# Designing a minibinder against a Ruegeria flavodoxin domain

The starting design was a 64-residue minibinder that lay along an exposed strand of its target, a flavodoxin domain-containing protein from Ruegeria.

Target sequence: MTVLIAFATVEGQTAKIARFISSVAKNAGFNAKLFNTDEMSSHVSLDDVVKVVLLAPVHERRHPESFEAFVASNRDALMKRKSLVLSIGLKAAFVSGREEARDYLNEMLRGP

Starting binder: MKKKELVLEEVKEFGNFRIVVERLEKPPGDIYAVHLEPITDDVSEEEFEEVFAVIMDEFLKEEN

Modelled complex:
């Protein structure tokens, strides 16, 4: 059973979180695949993936472009699996950013 | 062509975080969005790790 942890990072913090989340999945008895969406030349197979964690910072109402491209390119495959999107604000007052993150996520998951 | 909408499912507090869970309303897949809202400006790495472990434990409990 494999959990995919697809992440993008701006300042390295998200990569540390992704590695921690991978260790939690491994401790729960899953295999963990870590995929940095900034490495666009790499492919990741979803064939053996049962659950997906999508992890990206929200900065100035945006996720990183590479993260958006990954989601858009794999939307149908991601929709077939149980998925968790973790929105992590870089500002302490994240309350006002929740609606922005929600709108942004809805836009990323929307078809053409 | 209407947007799919995330629907609020749960709001709870855990340590120095307010956790907001939303679920995409449309099957066939279960898609959850979890927003971590720090209550304070001074949240440690350990506190982040603790809340992520809780979220992941909930997410992984629905094993095949």

All structures and binding effects described here were predicted by computation, not measured.

The binder's third strand paired with target Ser83, Val85 and Ser87 through backbone hydrogen bonds. On one side, its helix laid Phe52, Met56, Phe59 and Leu60 against a largely hydrophobic surface. On the other, its sheet faced the target helix bearing Arg98 and Arg102. This design served as the first lead. Below, target residues are marked as such; all others are the binder's.

## Aspartate 30 to glycine

Computed against the current lead, the Gly30 variant was flat for binding. This loop residue held target Ser83 through a backbone hydrogen bond, which needs no side chain and survived.

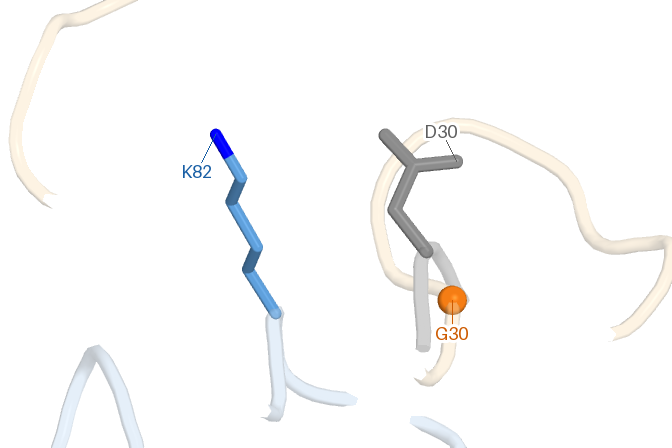
Aspartate 30 to glycine near target Lys82, with the old side chain gray, the new orange and target residues blue. Each close-up shows one of several predicted models, with close polar atoms joined by dashes; the description keeps to bonds found in a majority of the models.

## Glutamate 5 to tyrosine, isoleucine 55 to glutamate, phenylalanine 59 to tyrosine

This variant was predicted to engage the target far less strongly than the current lead. Glu5 had only grazed the target, but Ile55 had rested on target Leu86 and Phe59 against target Val53 and Leu84. Polar groups may suit that surface poorly, though the variant's placement was too uncertain to tell.

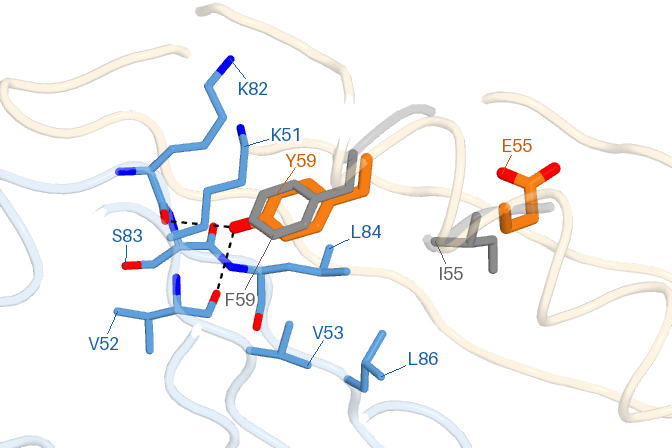
Phenylalanine 59 to tyrosine and isoleucine 55 to glutamate, with target Val53, Leu84 and Leu86.

## Phenylalanine 52 to lysine, phenylalanine 59 to tyrosine, asparagine 64 to isoleucine

Honestly, this mutant looked like a step backward in the predictions, and it too could not be placed reliably. Phe52 had nestled among target Ile17, Phe20, Ile21, Leu86 and Ile88, where a charge would be costly to bury. Asn64 was peripheral, but Tyr59 remained another suspect.

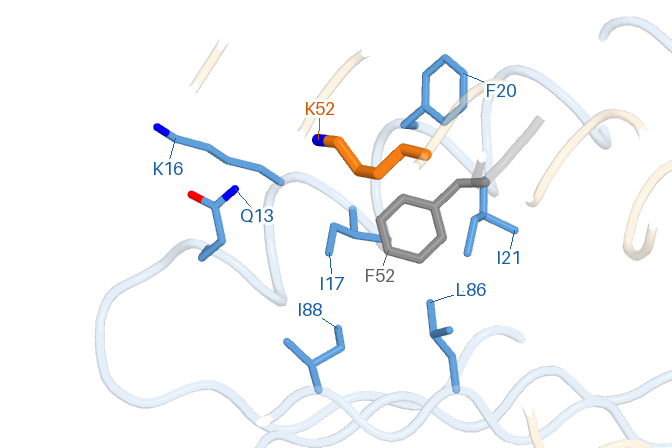
Phenylalanine 52 to lysine among target Ile17, Phe20, Ile21, Leu86 and Ile88.

## Glutamate 45 to aspartate, alanine 53 to leucine, leucine 60 to tyrosine

The predicted consequence of these helix mutations was preserved binding. Asp45 kept the salt bridge to target Lys16, Leu53 reached target Val24, and Tyr60 spread onto target Val3 and Ala28 while hydrogen-bonding to the backbone of target Ile21. The extra contact brought no net gain.

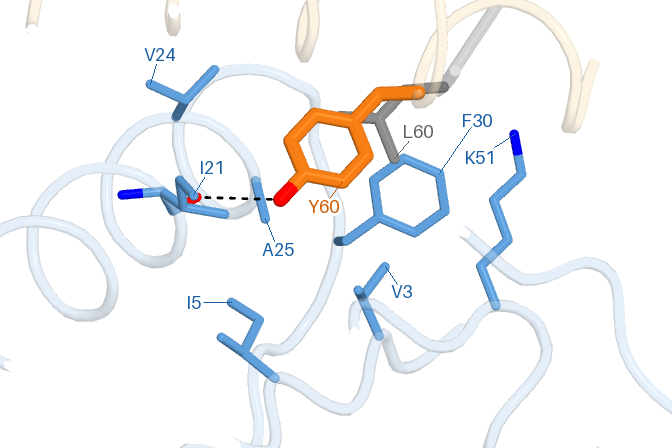
Leucine 60 to tyrosine beside target Val3, Ile21, Val24, Ala25 and Phe30.

## Glutamate 22 to isoleucine, glutamate 37 to aspartate, proline 38 to alanine

Computed binding for this trio was level with the current lead. Salt bridges to target Arg102 and Arg98 disappeared, as did packing against target Phe94. Ile22 now leaned on target Ala101, and Leu36 gained a backbone bond to target Gly89, perhaps compensating.

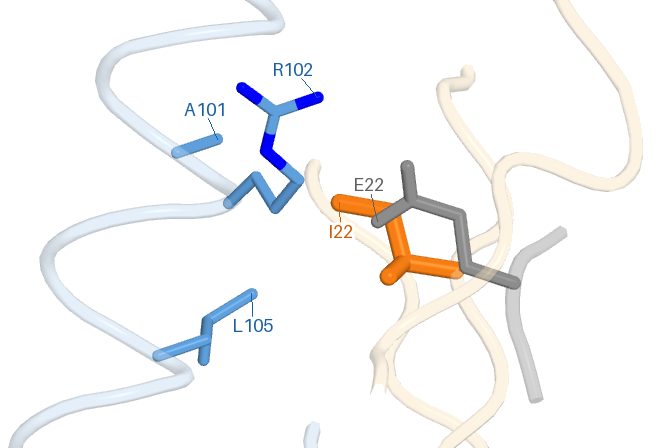
Glutamate 22 to isoleucine beside target Ala101, Arg102 and Leu105.

## Leucine 36 to isoleucine

The Ile36 variant was predicted to engage the target more strongly, and became the current lead. Leu36 had offered a backbone bond to target Ser87. Isoleucine kept it, added one to target Gly89 and settled against target Leu86. Beta-branched side chains favor extended backbones, so it may have steadied the strand pairing.

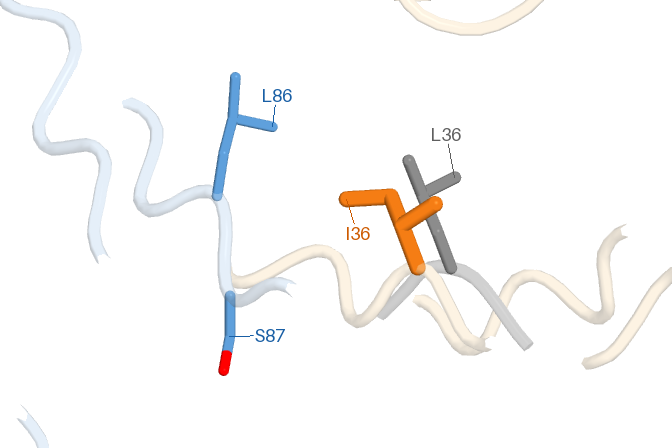
Leucine 36 to isoleucine next to target Leu86 and Ser87.

## Lysine 3 to glutamate, glutamate 22 to aspartate, isoleucine 36 to leucine

In the predictions, this mutant looked like a wash. Leu36 lost isoleucine's grip on the target strand, while Asp22 still paired with target Arg102. Replacing Lys3 removed a positive charge near target Arg110, which may have offset the reversal. Ile36 stayed in the lead.

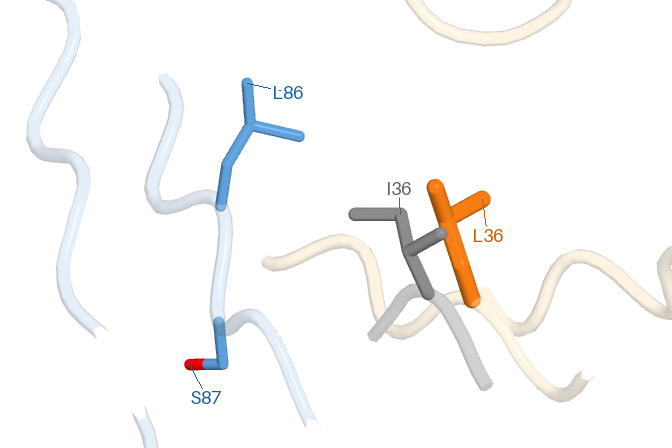
Isoleucine 36 to leucine next to target Leu86 and Ser87.

## Glycine 29 to alanine, valine 34 to isoleucine, histidine 35 to tyrosine

The computed consequence was greatly strengthened binding, and all three mutations joined Ile36 in the current lead. Ile34 kept its backbone bonds and extended its packing from target Leu86 to Leu84. Tyr35 retained histidine's contacts with target Ser87 and Arg98 and also reached target Arg102; aromatic rings pair well with arginine. Ala29 only brushed target Met79, and the backbone at Lys3 gained a bond to target Arg110. No single mutation could be credited.

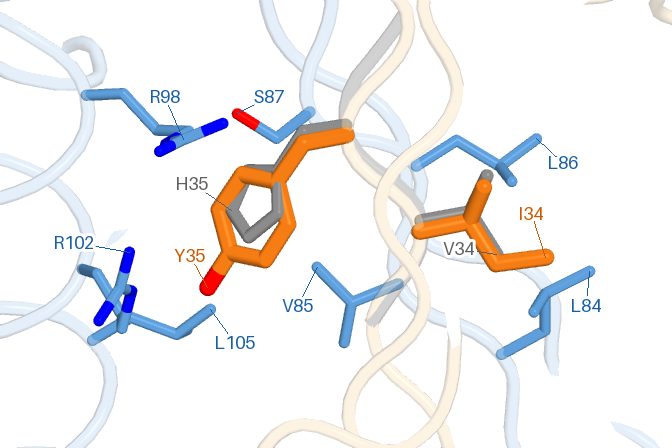
Valine 34 to isoleucine and histidine 35 to tyrosine, with target Leu84, Leu86, Arg98 and Arg102.

## Valine 20 to glutamine

Computed against the current lead, Gln20 was negative for binding. Both residues merely skimmed target Arg98, so direct contacts explained little. Valine may support the binder's second strand better.

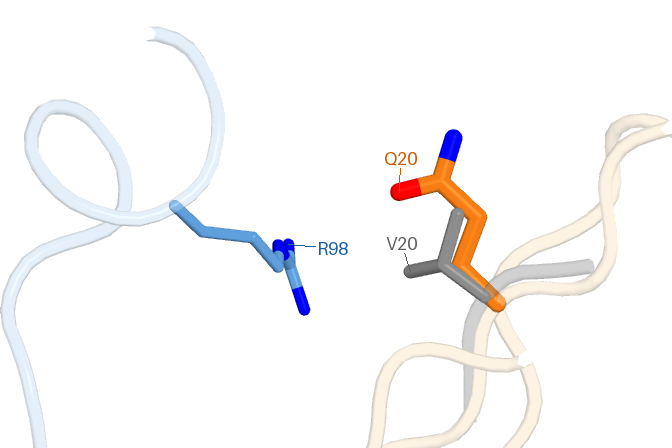
Valine 20 to glutamine near target Arg98.

## Glutamate 62 to alanine

The Ala62 variant was expected to bind less strongly than the current lead. The backbone bond to target Lys51 remained, but the packing and salt bridge with target Lys82 vanished, suggesting that this loop's acidic side chain contributed.

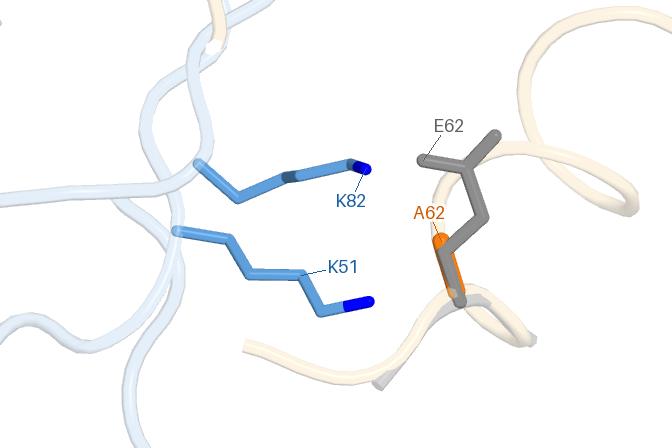
Glutamate 62 to alanine beside target Lys51 and Lys82.

## Glutamate 49 to methionine

Honestly, the Met49 mutant looked like a long step backward in the predictions. Glutamate had touched target Phe20, and methionine added target Lys16 and Ile17, so lost local packing was no explanation. A negative charge may be useful near that lysine. Far away, Lys3 lost its bond to target Arg110.

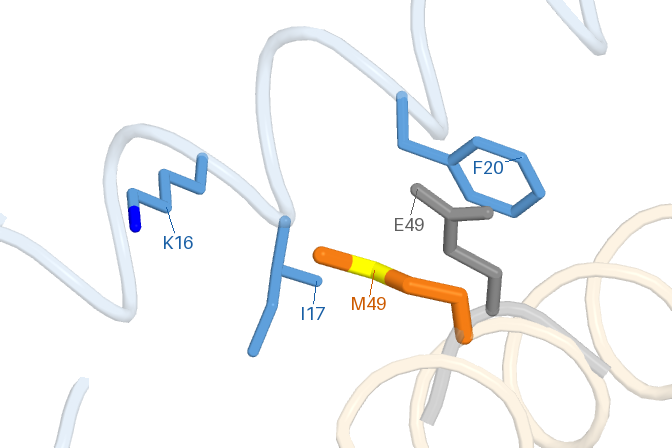
Glutamate 49 to methionine beside target Lys16, Ile17 and Phe20.

## Arginine 23 to valine, tyrosine 32 to phenylalanine, glutamate 62 to leucine

The predicted consequence was sharply weakened binding. Position 23 stayed clear of the target, and Phe32 kept the strand pairing while adding contact with target Leu84. Leu62 touched target Lys82 but could not form a salt bridge, which, as with alanine, probably cost something.

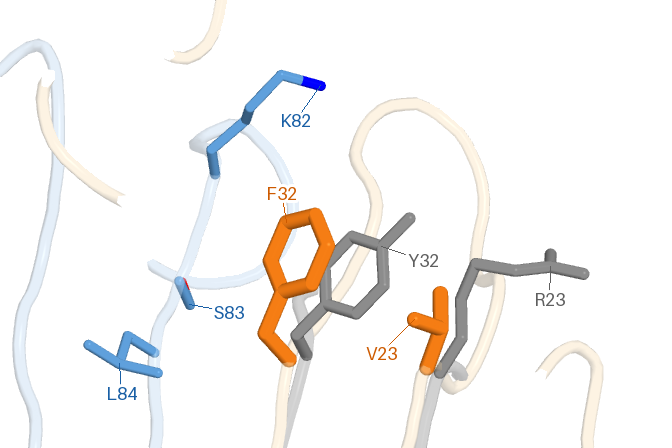
Tyrosine 32 to phenylalanine and arginine 23 to valine, with target Lys82, Ser83 and Leu84.

## Asparagine 16 to aspartate, tyrosine 32 to phenylalanine, valine 54 to threonine

Computed binding for this combination fell far below the current lead. Positions 16 and 54 made no lasting target contact, and Phe32 kept its backbone bonds to target Ser83 and Val85. Local contacts did not explain the drop; an effect on the binder's own fold was possible.

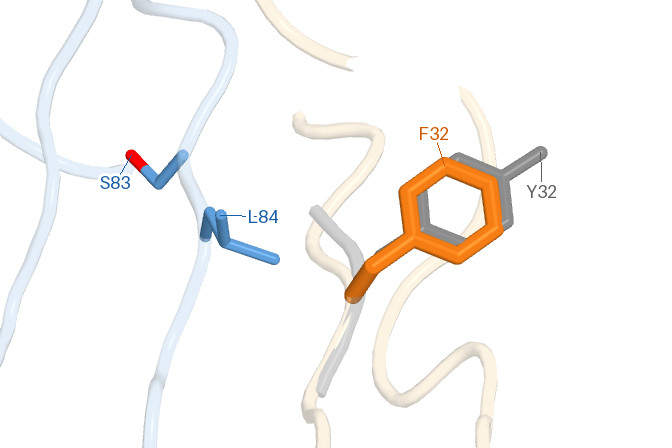
Tyrosine 32 to phenylalanine beside target Ser83 and Leu84.

## Glutamate 9 to arginine, glutamate 25 to arginine, tyrosine 32 to phenylalanine

This variant was predicted to engage the target much less strongly. Arg9 brought positive charge near target Arg98 and Arg102, a plausible repulsion, while Arg25 made no stable contact. Phe32 again kept its backbone bonds. Its recurrence in poor variants cast suspicion on removing the hydroxyl, though it was never tested alone.

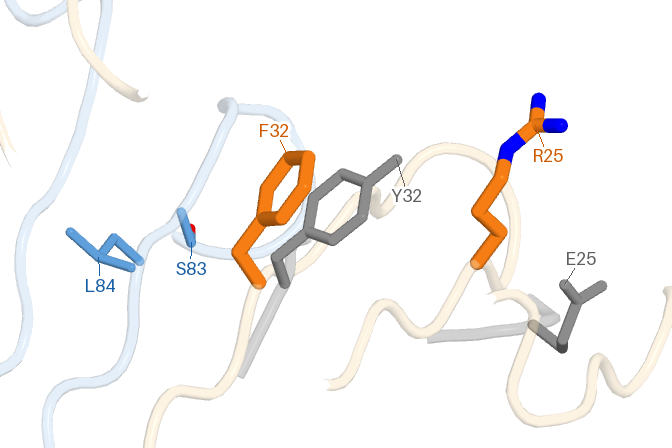
Tyrosine 32 to phenylalanine and glutamate 25 to arginine, with target Ser83 and Leu84.

## Alanine 29 to glycine, tyrosine 35 to isoleucine, leucine 60 to isoleucine

As modelled, this mutant looked like a major step backward. Ile35 touched target Leu105 but gave up tyrosine's contacts with target Ser87, Arg98 and Arg102, a likely cost. Gly29 made a backbone bond to target Met79, and Ile60 kept leucine's contacts while adding target Ala28.

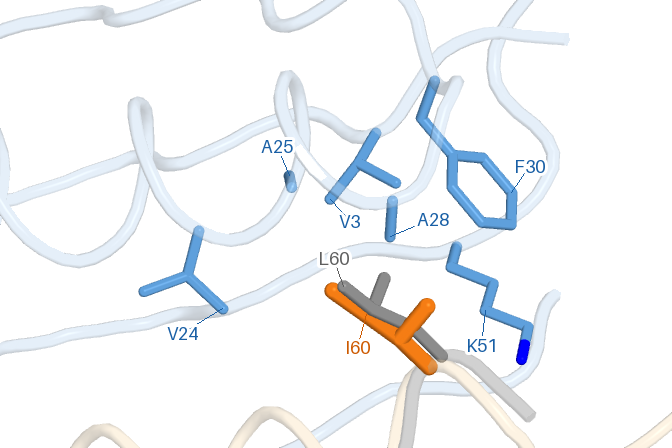
Leucine 60 to isoleucine beside target Val24, Ala25, Ala28 and Phe30.

## Tyrosine 35 to leucine, glutamate 37 to aspartate, phenylalanine 48 to leucine

The computed consequence was severely weakened binding. Leu35 reached neither target Arg98 nor Arg102, the shorter Asp37 lost the salt bridge to target Arg98, and Leu48 let go of target Leu90. Since Asp37 had been tolerated in an earlier combination, losing the rings seemed the likelier cause.

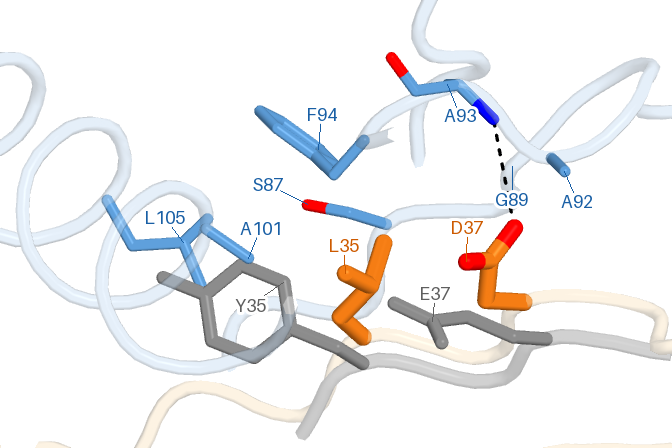
Tyrosine 35 to leucine and glutamate 37 to aspartate, with target Ser87, Gly89 and Phe94.

## Glutamate 25 to arginine

Computed against the current lead, Arg25 alone was flat for binding. Neither side chain held the target from this loop. That pointed to Arg9, Phe32 or both as the trouble in the earlier combination.

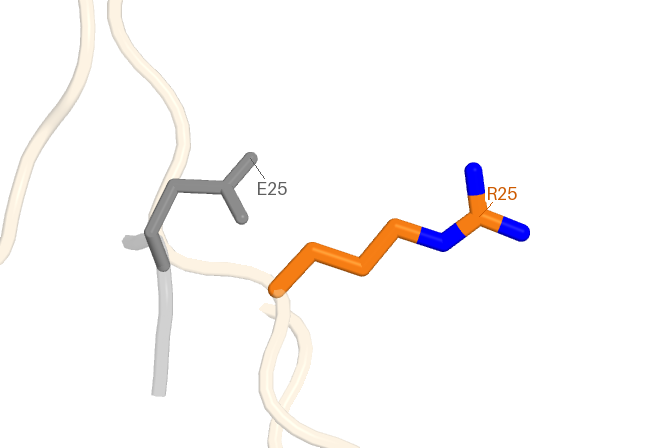
Glutamate 25 to arginine, with the old binder laid onto the new pose and no target residue close enough to draw.

## Aspartate 30 to glycine

This time, the Gly30 variant was predicted to bind far less strongly than the current lead. Asp30 now formed a salt bridge with target Lys82, and glycine lost both that and the backbone bond to target Ser83. A mutation tolerated in the starting design had become costly, probably because the residue had acquired a new role.

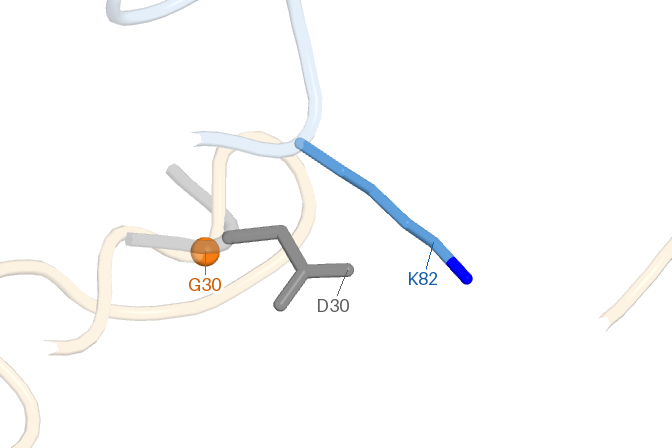
Aspartate 30 to glycine near target Lys82.

## Alanine 29 to methionine

Honestly, the Met29 mutant looked like a large step backward in the predictions. It packed against target Met79, which alanine had only brushed, but Lys3 lost its bond to target Arg110. The bulk may have shifted the binder, though the contacts left this unsettled.

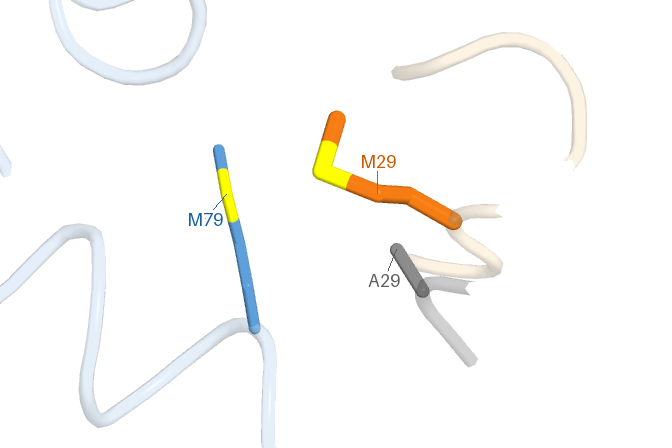
Alanine 29 to methionine beside target Met79.

## The resulting design

The best design carried Ala29, Ile34, Tyr35 and Ile36. It was predicted to bind far better than the start, with a confidently modelled interface.

Final binder: MKKKELVLEEVKEFGNFRIVVERLEKPPADIYAIYIEPITDDVSEEEFEEVFAVIMDEFLKEEN

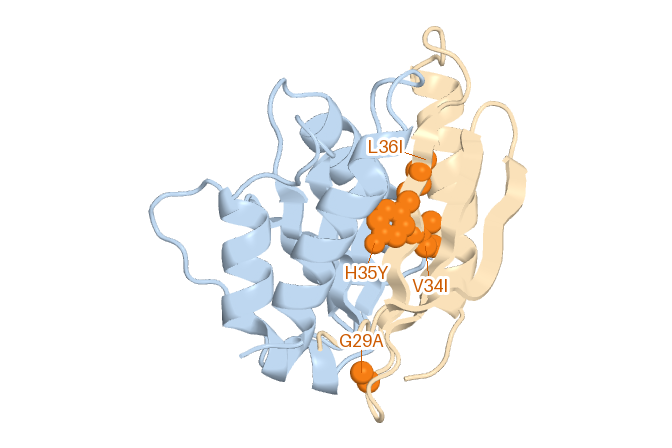
The whole final complex, with the target pale blue, the binder pale orange and side chains that differ from the start as orange spheres.

## What this target wants from a binder

The predictions favor a strand paired with the target from Ser83 to Gly89, with isoleucines at binder positions 34 and 36 covering target Leu86 and Tyr35 meeting target Arg98 and Arg102. They favor a hydrophobic helix face built on Phe52, Met56, Phe59 and Leu60, acidic side chains at 30 and 62 for target Lys82, and retention of Glu49, Val20 and a small residue at 29.

They argue against bulk at 29 and, less certainly because the mutations came in groups, against polar groups in the helix's contact face, added positive charge near the target's arginines, and replacing Tyr32 or Tyr35. More contact alone did not reliably improve predicted binding.